Substitutions in a minibinder against a YbjN domain-containing protein

The starting design is a 76-residue minibinder that lays its fifth strand against a strand of its target, a YbjN domain-containing protein, and reaches across to a neighbouring helix. Every structure and every effect on binding described here is computed, not measured.

Target sequence: MSDMTIASLTLDELRELVQQAGYRVETATDPVAAVPYLRSATSGLSFDIRPGSRLAGEGEARFVDIALVCVLQIGGEAPAELINGWNVARRFARLQSGGAFVALCMDVSAVGGVTRAHLRAQIEVWDRLVQDLVVYLREGLRAPAAAPAPR

Starting binder sequence: GKIYNFTVKGKEDDENLYFADVYDDEDKLVGEVNAAFDDDDEVVFVQVVMKGPYTVESLSVKKLEDDIILVKVFVQ

Predicted starting complex, target first:
């Protein structure tokens, strides 16, 4: 078993790591920043894997962290207590809102050197949090009290 | 901007989730839609992933029948 440390990644190294963890991966380009990022899916939902902080230097870009991002539109502006409720009760990934959108975001750092197994475990944590988010939103955005089916 | 309007027969699973591919007027795949509804058939969330250099500006999804959803996507 390799115990080699990873302190930075190129986009291709990131793609390989995510593919080896069992996820399909597509390359996409941010239409505003014109930079490439990766797109994957879990539980039928798409998420972005975005390279983060770039090491200084010439040659192929290397990144020392990544952001995992899942964006969903909801039926209107998210109540502040819904957003805060997630962030109080859950660790590792933050929930943010903007307009009628919510985003689950998880940052993963390789600064200081990490193992490949660590990075895979972070992706598995993300996977479970995306699943939890689906349940959380379905319960938290349900119409209150007046919504039960015929009584 | 361009508006895509679709009436799509979605897949439903145990969690009332729907998936639909989005095609343009020339039957080219241009995106994917995922949507979740609550037990009262109200939309909980929707996600649209567009292929190519599109930015989604707005999106609405409505459940019309048990297995049919209406999707409207405005992109630029």
């Amino acid at each position: 078993m390799s115990d080699m440390t990873i302190a930075s990644l190129t986009l291709d190294e990131l793609r390989e790591l995510v593919q080896q963890a069992g996820y399909r991966v597509e390359t996409a380009t941010d239409p505003v920043a014109a930079v490439p990022y990766l797109r994957s899916a879990t539980s039928g939902l798409s998420f972005d894997i975005r390279p983060g902080s770039r090491l200084a230097g010439e040659g192929e870009a290397r990144f020392v962290d990544i952001a995992l991002v899942c964006v969903l539109q909801i039926g209107g502006e998210a109540p502040a207590e819904l957003i805060n409720g997630w962030n109080v009760a859950r660790r590792f990934a933050r929930l943010q809102s903007g307009g009628a959108f919510v985003a689950l975001c998880m940052d993963v750092s390789a600064v200081g050197g990490v193992t490949r197994a660590h990075l895979r475990a972070q992706i598995e944590v993300w996977d479970r949090l995306v699943q939890d988010l689906v349940v959380y939103l379905r319960e938290g955005l349900r119409a209150p009290a007046a919504a039960p089916a015929p009584r | 901007g361009k508006i895509y309007n679709f009436t799509v027969k979605g897949k439903e699973d145990d969690e009332n989730l729907y998936f639909a591919d989005v095609y343009d007027d020339e039957d080219k795949l241009v995106g994917e839609v995922n949507a979740a509804f609550d037990d009262d058939d109200e939309v909980v969330f929707v996600q649209v992933v567009m292929k190519g250099p599109y930015t989604v500006e707005s999106l609405s999804v409505k459940k019309l029948e048990d297995d049919i959803i209406l999707v409207k996507v405005f992109v630029q």

Binder Val46 makes a backbone-to-backbone hydrogen bond with target Gln73, and binder Gln47 hydrogen bonds to the target backbone at Ser46 and Val71. On one side, binder Val44 and Phe45 cover a hydrophobic patch formed by target Leu72, Val134, Leu137 and Leu141. On the other, binder Val49 rests against target Arg39, and binder Lys51 forms a salt bridge with target Glu26. Each variant carries substitutions in the binder and is compared with the current lead, initially this design.

1. Pro53 to Asn and Thr55 to Asn change a loop residue with no steady target contact and a strand residue that grazes target Pro31. Predicted affinity is about the same, and neither is kept. The light touch on Pro31 passes to binder Asn53, while binder Asn34 loses its contacts with target Gly44 and Leu45. Both substituted positions seem peripheral.

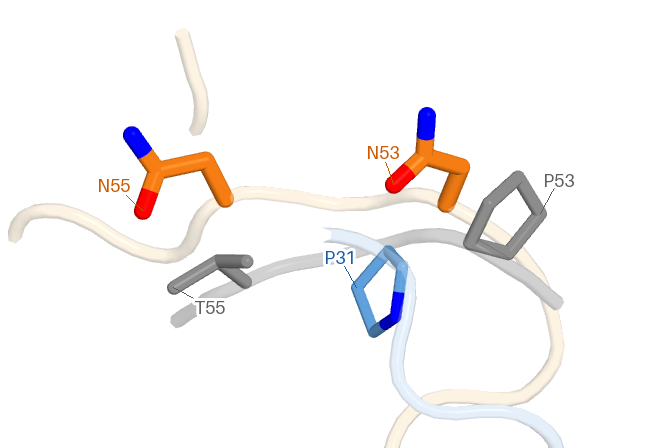
Pro53 to Asn and Thr55 to Asn near target Pro31, with old side chains gray, new ones orange and target residues blue. Here and below, any dashes link polar atoms that lie close in one sampled model; some don't hold up in repeat predictions, and the text doesn't count them.

2. Val49 to Asp puts a charge on a fifth-strand residue lying against target Arg39 and Ser46. Predicted binding hardly changes, so the starting design stays. Asp49 forms a salt bridge with Arg39 but no longer rests on Ser46, and binder Glu15 loses its backbone hydrogen bond to target Arg138. Gains and losses may cancel.

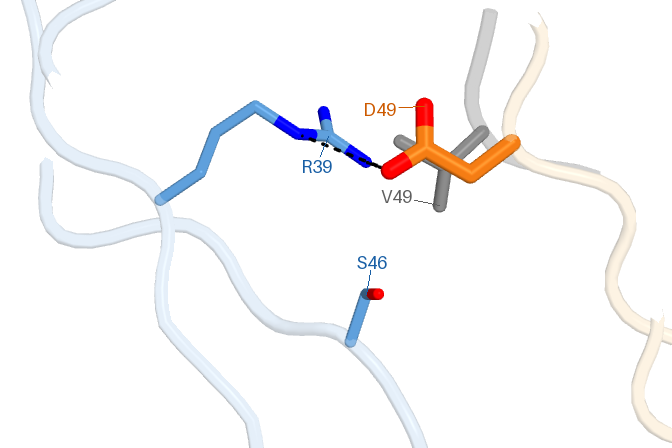
Val49 to Asp beside target Arg39 and Ser46.

3. Phe19 to Thr removes a third-strand aromatic ring that has no steady contact with the target. Predicted affinity rises sharply, and this variant becomes the current lead. Thr19 only brushes target Gly44, and some contacts elsewhere disappear, so the contacts do not explain the gain. Perhaps the smaller side chain lets the binder's sheet settle more comfortably against that target loop.

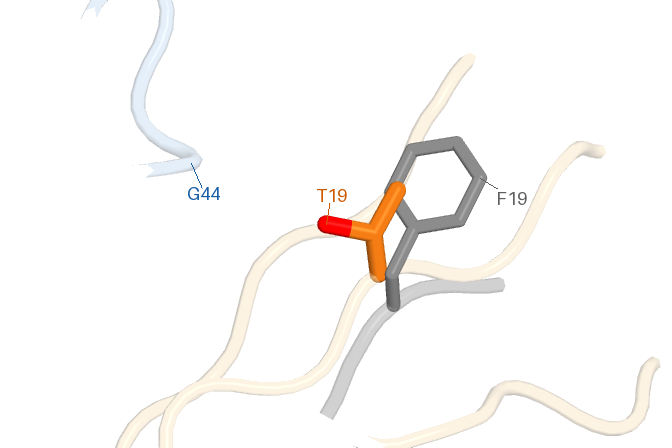
Phe19 to Thr next to target Gly44.

4. Phe45 to Ile alters the fifth-strand residue nestled among target Leu45, Leu72, Val134 and Leu137. Predicted binding is much weaker, and Phe45 stays. Isoleucine reaches all of these except Leu45, and binder Val44 loses touch with target Leu137. Hydrophobicity alone is apparently not enough: a side chain that branches next to the backbone may fit this patch poorly.

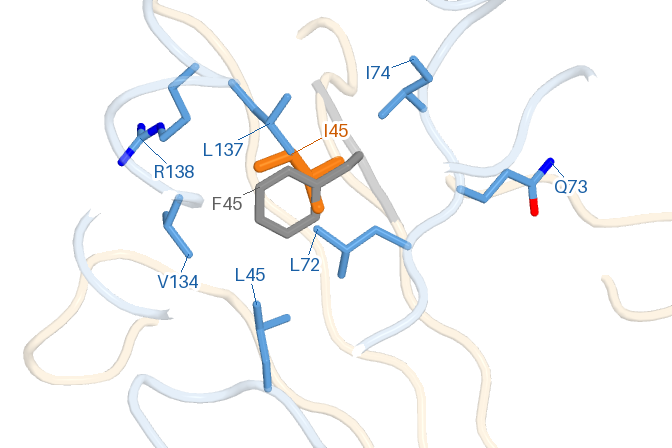
Phe45 to Ile among target Leu45, Leu72, Val134 and Leu137.

5. Val44 to Leu comes with Ser58 to Ile. The valine touches target Leu137, Arg138 and Leu141, while the serine, in the sixth strand, has no steady partner. Predicted affinity holds level, and the pair is not adopted. Ile58 lies against target Gln73 and makes a backbone hydrogen bond to it, but Leu44 lacks the contact with Leu137, which may offset that gain.

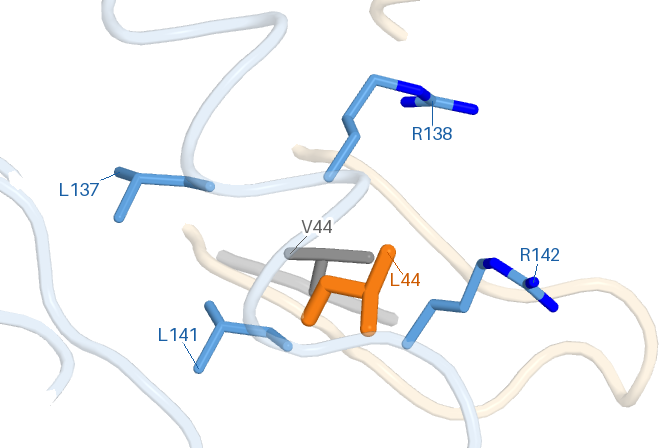
Val44 to Leu beside target Leu137, Arg138 and Leu141.

6. Leu17 to Phe enlarges a third-strand residue resting on target Gly44 and Leu45, and Val49 to Ala trims the one against target Arg39. Predicted affinity decreases, so the current lead stands. Phe17 keeps the same partners, whereas Ala49 only skims target Arg39 and Ser46. Looser packing there is a plausible cause, though the new ring could also contribute.

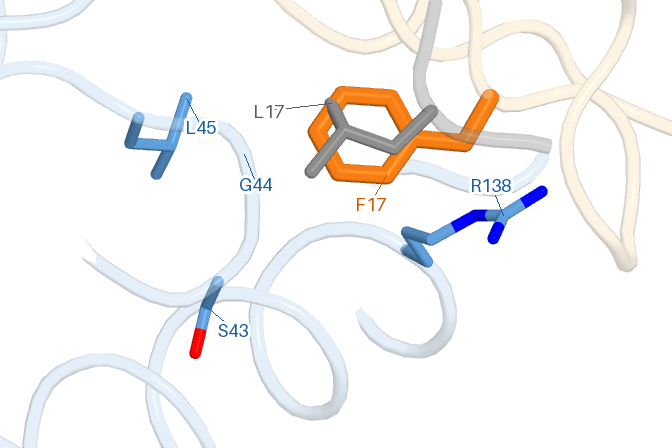
Leu17 to Phe near target Gly44 and Leu45.

7. Glu32 to Arg reverses the charge of a fourth-strand residue that forms a salt bridge with target Arg24. Predicted binding is weaker, and the glutamate is retained. Arg32 finds no steady target contact. Beyond removing the bridge, the substitution puts two positive charges near each other, and that repulsion may be the real cost.

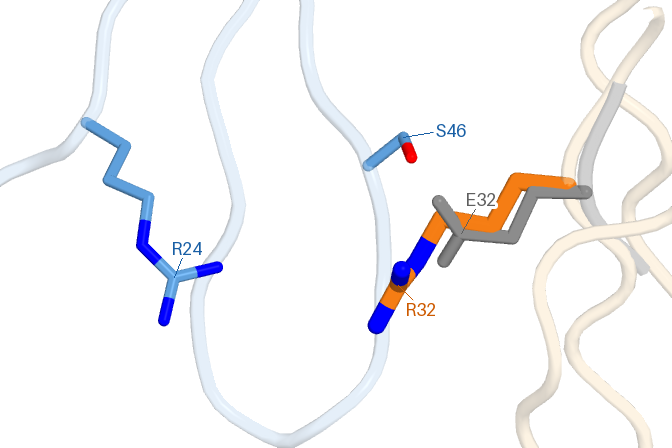
Glu32 to Arg with target Arg24 and Ser46.

8. Asn16 to Trp changes a loop residue that grazes target Arg138, and Phe45 to Trp enlarges the ring against target Leu45, Leu72, Val134 and Leu137. Predicted affinity falls steeply, and both are dropped. Trp16 lies on target Val134 and Arg138, and Trp45 keeps the phenylalanine's partners, so the contacts offer little explanation. Either bulky indole might strain the fit against the helix.

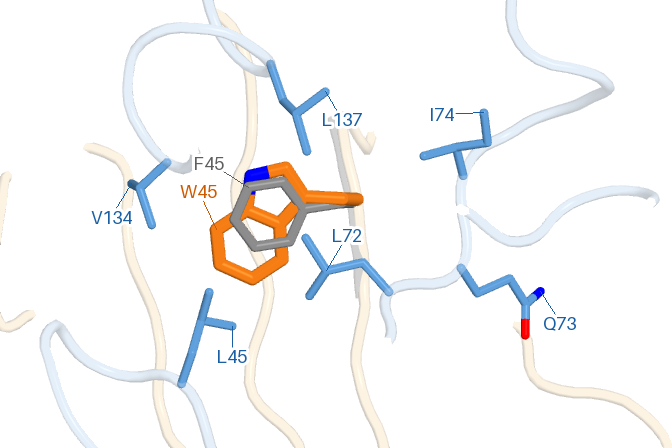
Phe45 to Trp among target Leu45, Leu72, Val134 and Leu137.

9. Ala36 to Leu, in the fourth strand, is paired with Ser58 to Ile; neither old residue has a steady target contact. Predicted affinity increases, and both pass into the current lead. Leu36 reaches Val134 and Arg138 on the target helix, and Ile58 again gains packing and a backbone hydrogen bond with target Gln73. Added nonpolar contact probably helps. Variant 5, where Ile58 came with no net gain, points toward Leu36, but neither substitution is tested alone.

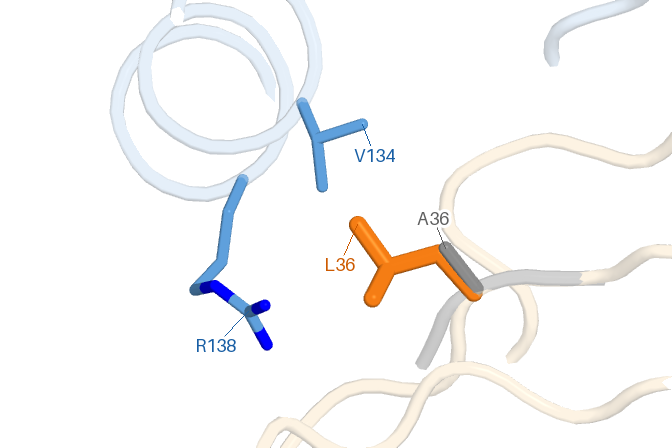
Ala36 to Leu beside target Val134 and Arg138.

10. Val46 to Thr adds a hydroxyl to the residue whose backbone pairs with target Gln73, and Tyr54 to Phe removes one from a loop residue brushing target Pro31. Predicted affinity is much lower, and neither is carried forward. The backbone bond survives, but Phe54 has no steady contact, the salt bridge from binder Glu32 to target Arg24 is gone, and binder Thr19 and Asn34 no longer pack against target Gly44. The sheet may have shifted, through either substitution.

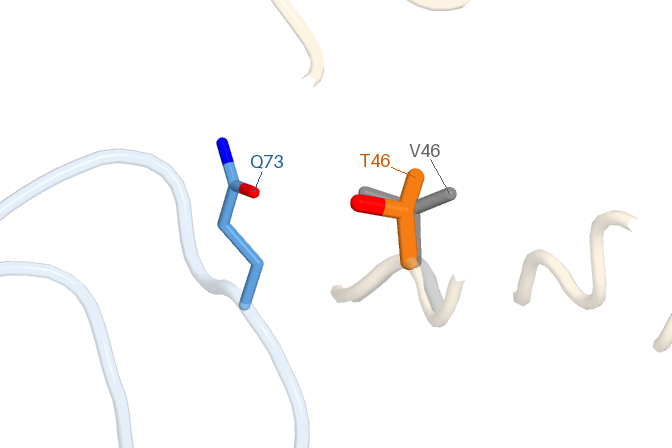
Val46 to Thr next to target Gln73.

11. Phe37 to Ile is combined with Gln47 to Met. The phenylalanine only skims target Arg138, but the glutamine hydrogen bonds to the target backbone at Ser46 and Val71 and lies against Ser46 and Leu72. Predicted binding is far weaker, leaving the current lead in place. The variant cannot be placed reliably on the target, so its contacts are unknown. Methionine lacks the amide that suits exposed backbone, a likely explanation, although Ile37 may share the blame.

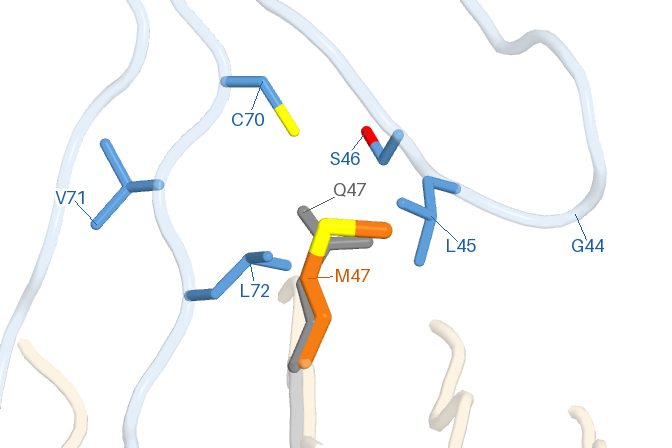
Gln47 to Met, laid onto the current lead's pose, with target Ser46, Val71 and Leu72.

12. Phe45 to Asp replaces the ring touching target Leu45, Leu72, Val134 and Leu137 with a short acidic side chain. Predicted affinity decreases greatly, and the substitution is discarded. No dependable binding arrangement emerges. Burying a carboxylate among these nonpolar residues would probably strip away its water with nothing to compensate.

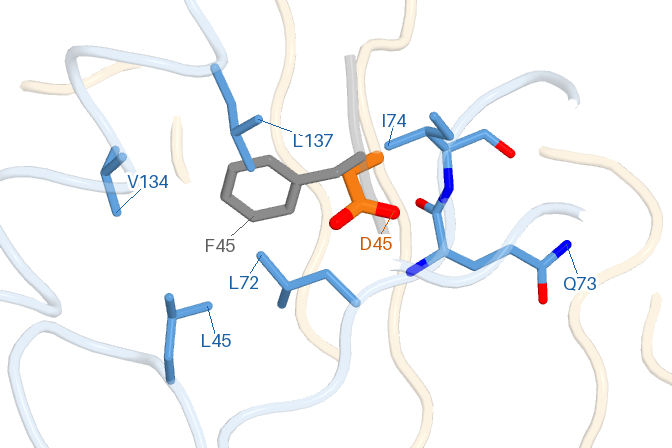
Phe45 to Asp, overlaid on the current lead's pose, with target Leu45, Leu72, Val134 and Leu137.

13. Asn16 to Tyr and Val49 to Ala change the loop residue grazing target Arg138 and the strand residue resting on target Arg39. The pair gives much lower predicted affinity and is set aside. Tyr16 now lies against Arg138, and Ala49 still reaches Arg39, so the contacts do not account for the loss. An aromatic at binder position 16 and alanine at 49 each appeared in an earlier unfavorable pair, leaving both suspect.

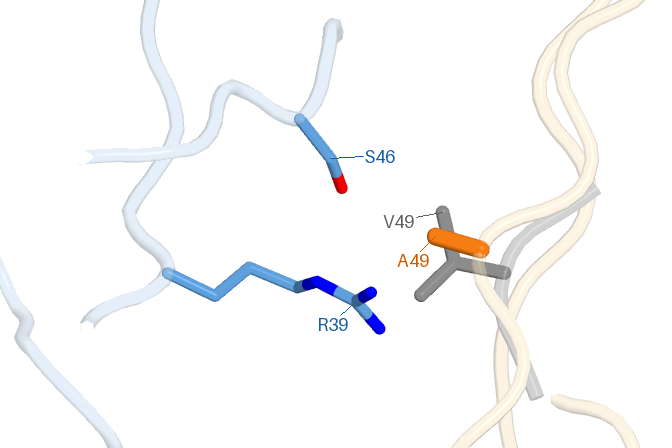
Val49 to Ala beside target Arg39 and Ser46.

14. Val49 to Asp returns, now in a design where the valine contacts only target Arg39. Predicted affinity falls sharply, so Val49 remains. Yet Asp49 makes a salt bridge with Arg39 and a hydrogen bond to target Ser46. These may not repay the cost of desolvating the charge in this setting. The same substitution was neutral in variant 2, so its effect appears to depend on the rest of the binder.

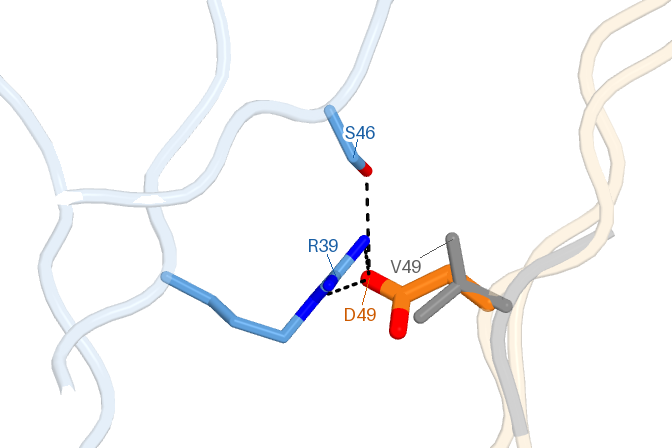
Val49 to Asp with target Arg39 and Ser46.

15. Asp13 to Val changes a second-strand residue without a steady target contact, and Val44 to Leu lengthens the side chain on target Leu141. Predicted binding is stronger, and the variant becomes the current lead. Val13 brushes target Gly44, and Leu44 stays on Leu141. Elsewhere, binder Asp14 gains a salt bridge with target Arg138, binder Glu15 settles against the same arginine, and binder Phe45 trades target Val134 for Leu141. A better fit along the helix may be responsible, but neither substitution can take sole credit.

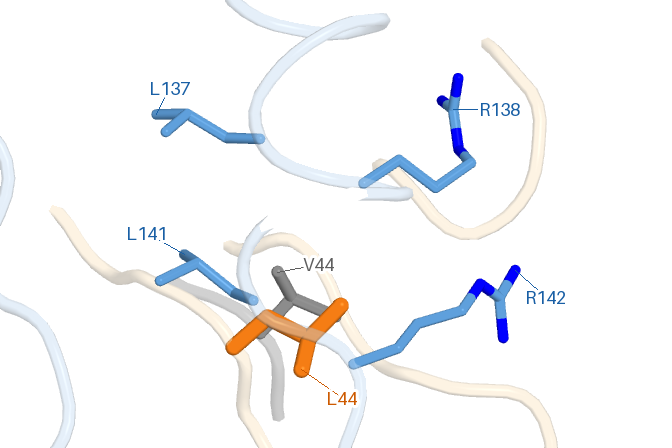
Val44 to Leu near target Leu137, Arg138, Leu141 and Arg142.

16. Asn34 to Met affects a fourth-strand residue against target Gly44 and Leu45, and Val46 to Ser affects the backbone partner of target Gln73. Predicted affinity is lower, and neither is kept. Met34 touches only Leu45. Ser46 preserves the backbone bond, but binder Lys51 loses its salt bridge with target Glu26 and binder Ile58 its packing against Gln73. As in variant 10, a polar side chain at binder position 46 may support the interface less well, though both cases involve a second substitution.

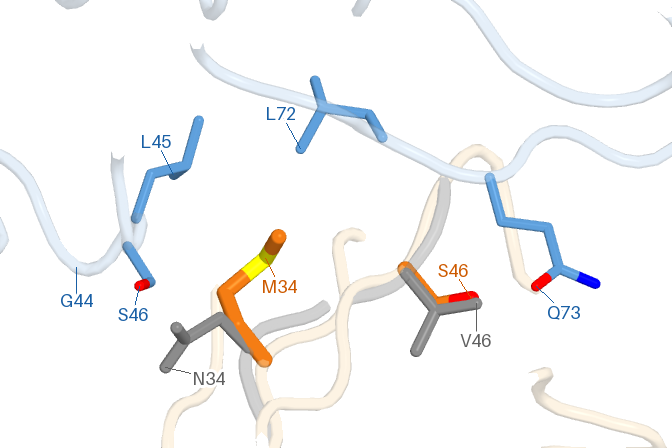
Asn34 to Met and Val46 to Ser with target Gly44, Leu45 and Gln73.

17. Glu15 to Asp shortens a loop residue that has packing and a backbone hydrogen bond with target Arg138, while Phe45 to Ala removes the ring touching target Leu45, Leu72, Leu137 and Leu141. Predicted affinity is essentially unchanged, and the current lead stays. Asp15 keeps just the hydrogen bond and Ala45 touches only Leu72, but binder Leu36 now reaches target Leu137 and binder Leu17 regains target Gly44. Neighbours may compensate for a small residue here more easily than they accommodate an ill-shaped or charged one.

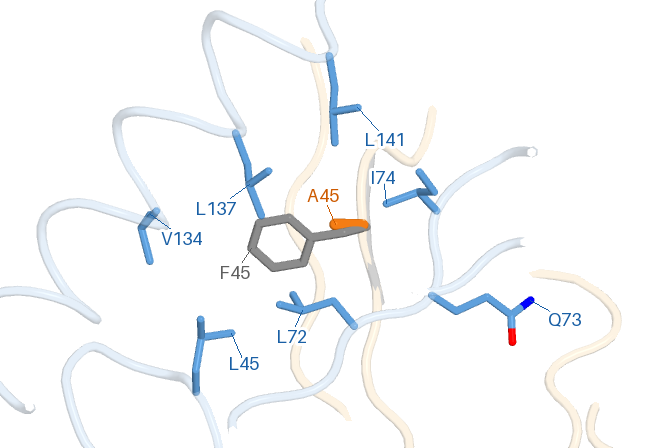
Phe45 to Ala among target Leu45, Leu72, Leu137 and Leu141.

18. Pro53 to Tyr replaces a loop residue now resting on target Thr29, and Ile58 to Ser restores the original residue where isoleucine lies against target Gln73. There is little change in predicted binding, and the pair is not taken up. Tyr53 grazes target Arg39, binder Tyr54 gains target Asp30, and Ser58 keeps the backbone hydrogen bond to Gln73. The isoleucine's packing therefore seems dispensable.

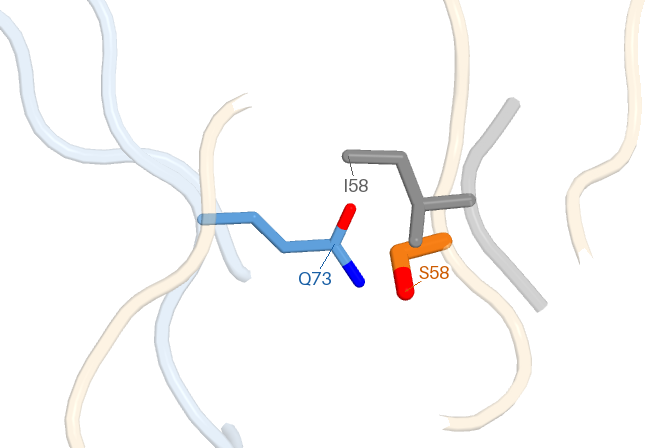
Ile58 to Ser next to target Gln73.

19. Glu15 to Asp and Glu32 to Thr alter the residue lying against target Arg138 and the one bridging to target Arg24. Predicted affinity stays about level, so neither is adopted. Asp15 retains its backbone hydrogen bond, Thr32 has no steady contact, and binder Asn34 gains a hydrogen bond to target Ser46. Losing the bridge looks tolerable, which supports repulsion as the problem in variant 7.

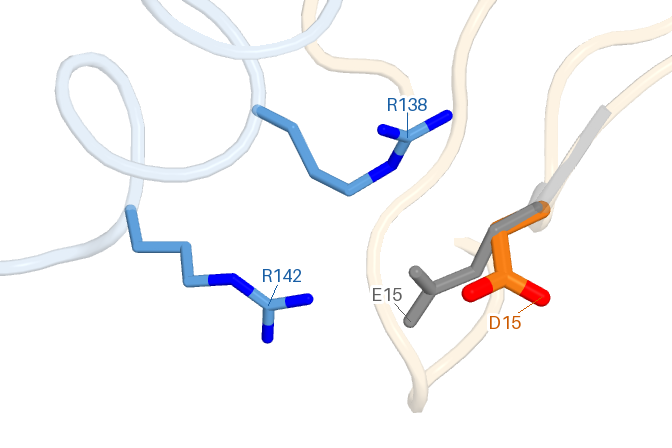
Glu15 to Asp near target Arg138 and Arg142.

The best design overall is variant 15, which carries Asp13 to Val, Phe19 to Thr, Ala36 to Leu, Val44 to Leu and Ser58 to Ile. Its predicted affinity is far higher than that of the starting design, and its interface is modelled with confidence.

Final binder sequence: GKIYNFTVKGKEVDENLYTADVYDDEDKLVGEVNALFDDDDEVLFVQVVMKGPYTVEILSVKKLEDDIILVKVFVQ

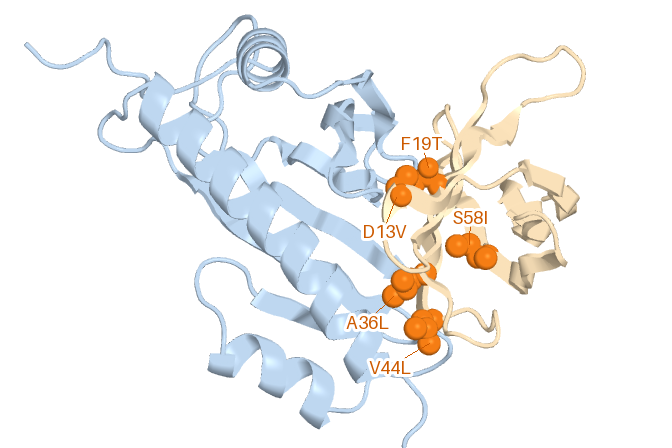
The whole final complex, with the target pale blue, the binder pale orange and side chains that differ from the start as orange spheres.

The predictions favor a binder whose fifth strand carries the interface: Val46 pairing with the backbone of target Gln73, Gln47 offering an amide to the target backbone at Ser46 and Val71, and Val49 resting on target Arg39. Toward the target helix they favor nonpolar side chains, with binder Leu36 against target Arg138 and binder Leu44 and Phe45 on the hydrophobic patch, although alanine at 45 is tolerated in one pair. Facing target Gly44, threonine in place of phenylalanine at binder position 19 gives the clearest single gain. Around the rim, binder Asp14, Glu32 and Lys51 complement target Arg138, Arg24 and Glu26, while binder positions 15, 53 and 58 appear forgiving.

The predictions disfavor isoleucine or aspartate at binder position 45, arginine at 32 and, in the improved background, aspartate at 49 despite its salt bridge. On the less certain evidence of paired substitutions, they also argue against aromatics at 16, tryptophan at 45, polar side chains at 46, methionine at 47 and alanine at 49.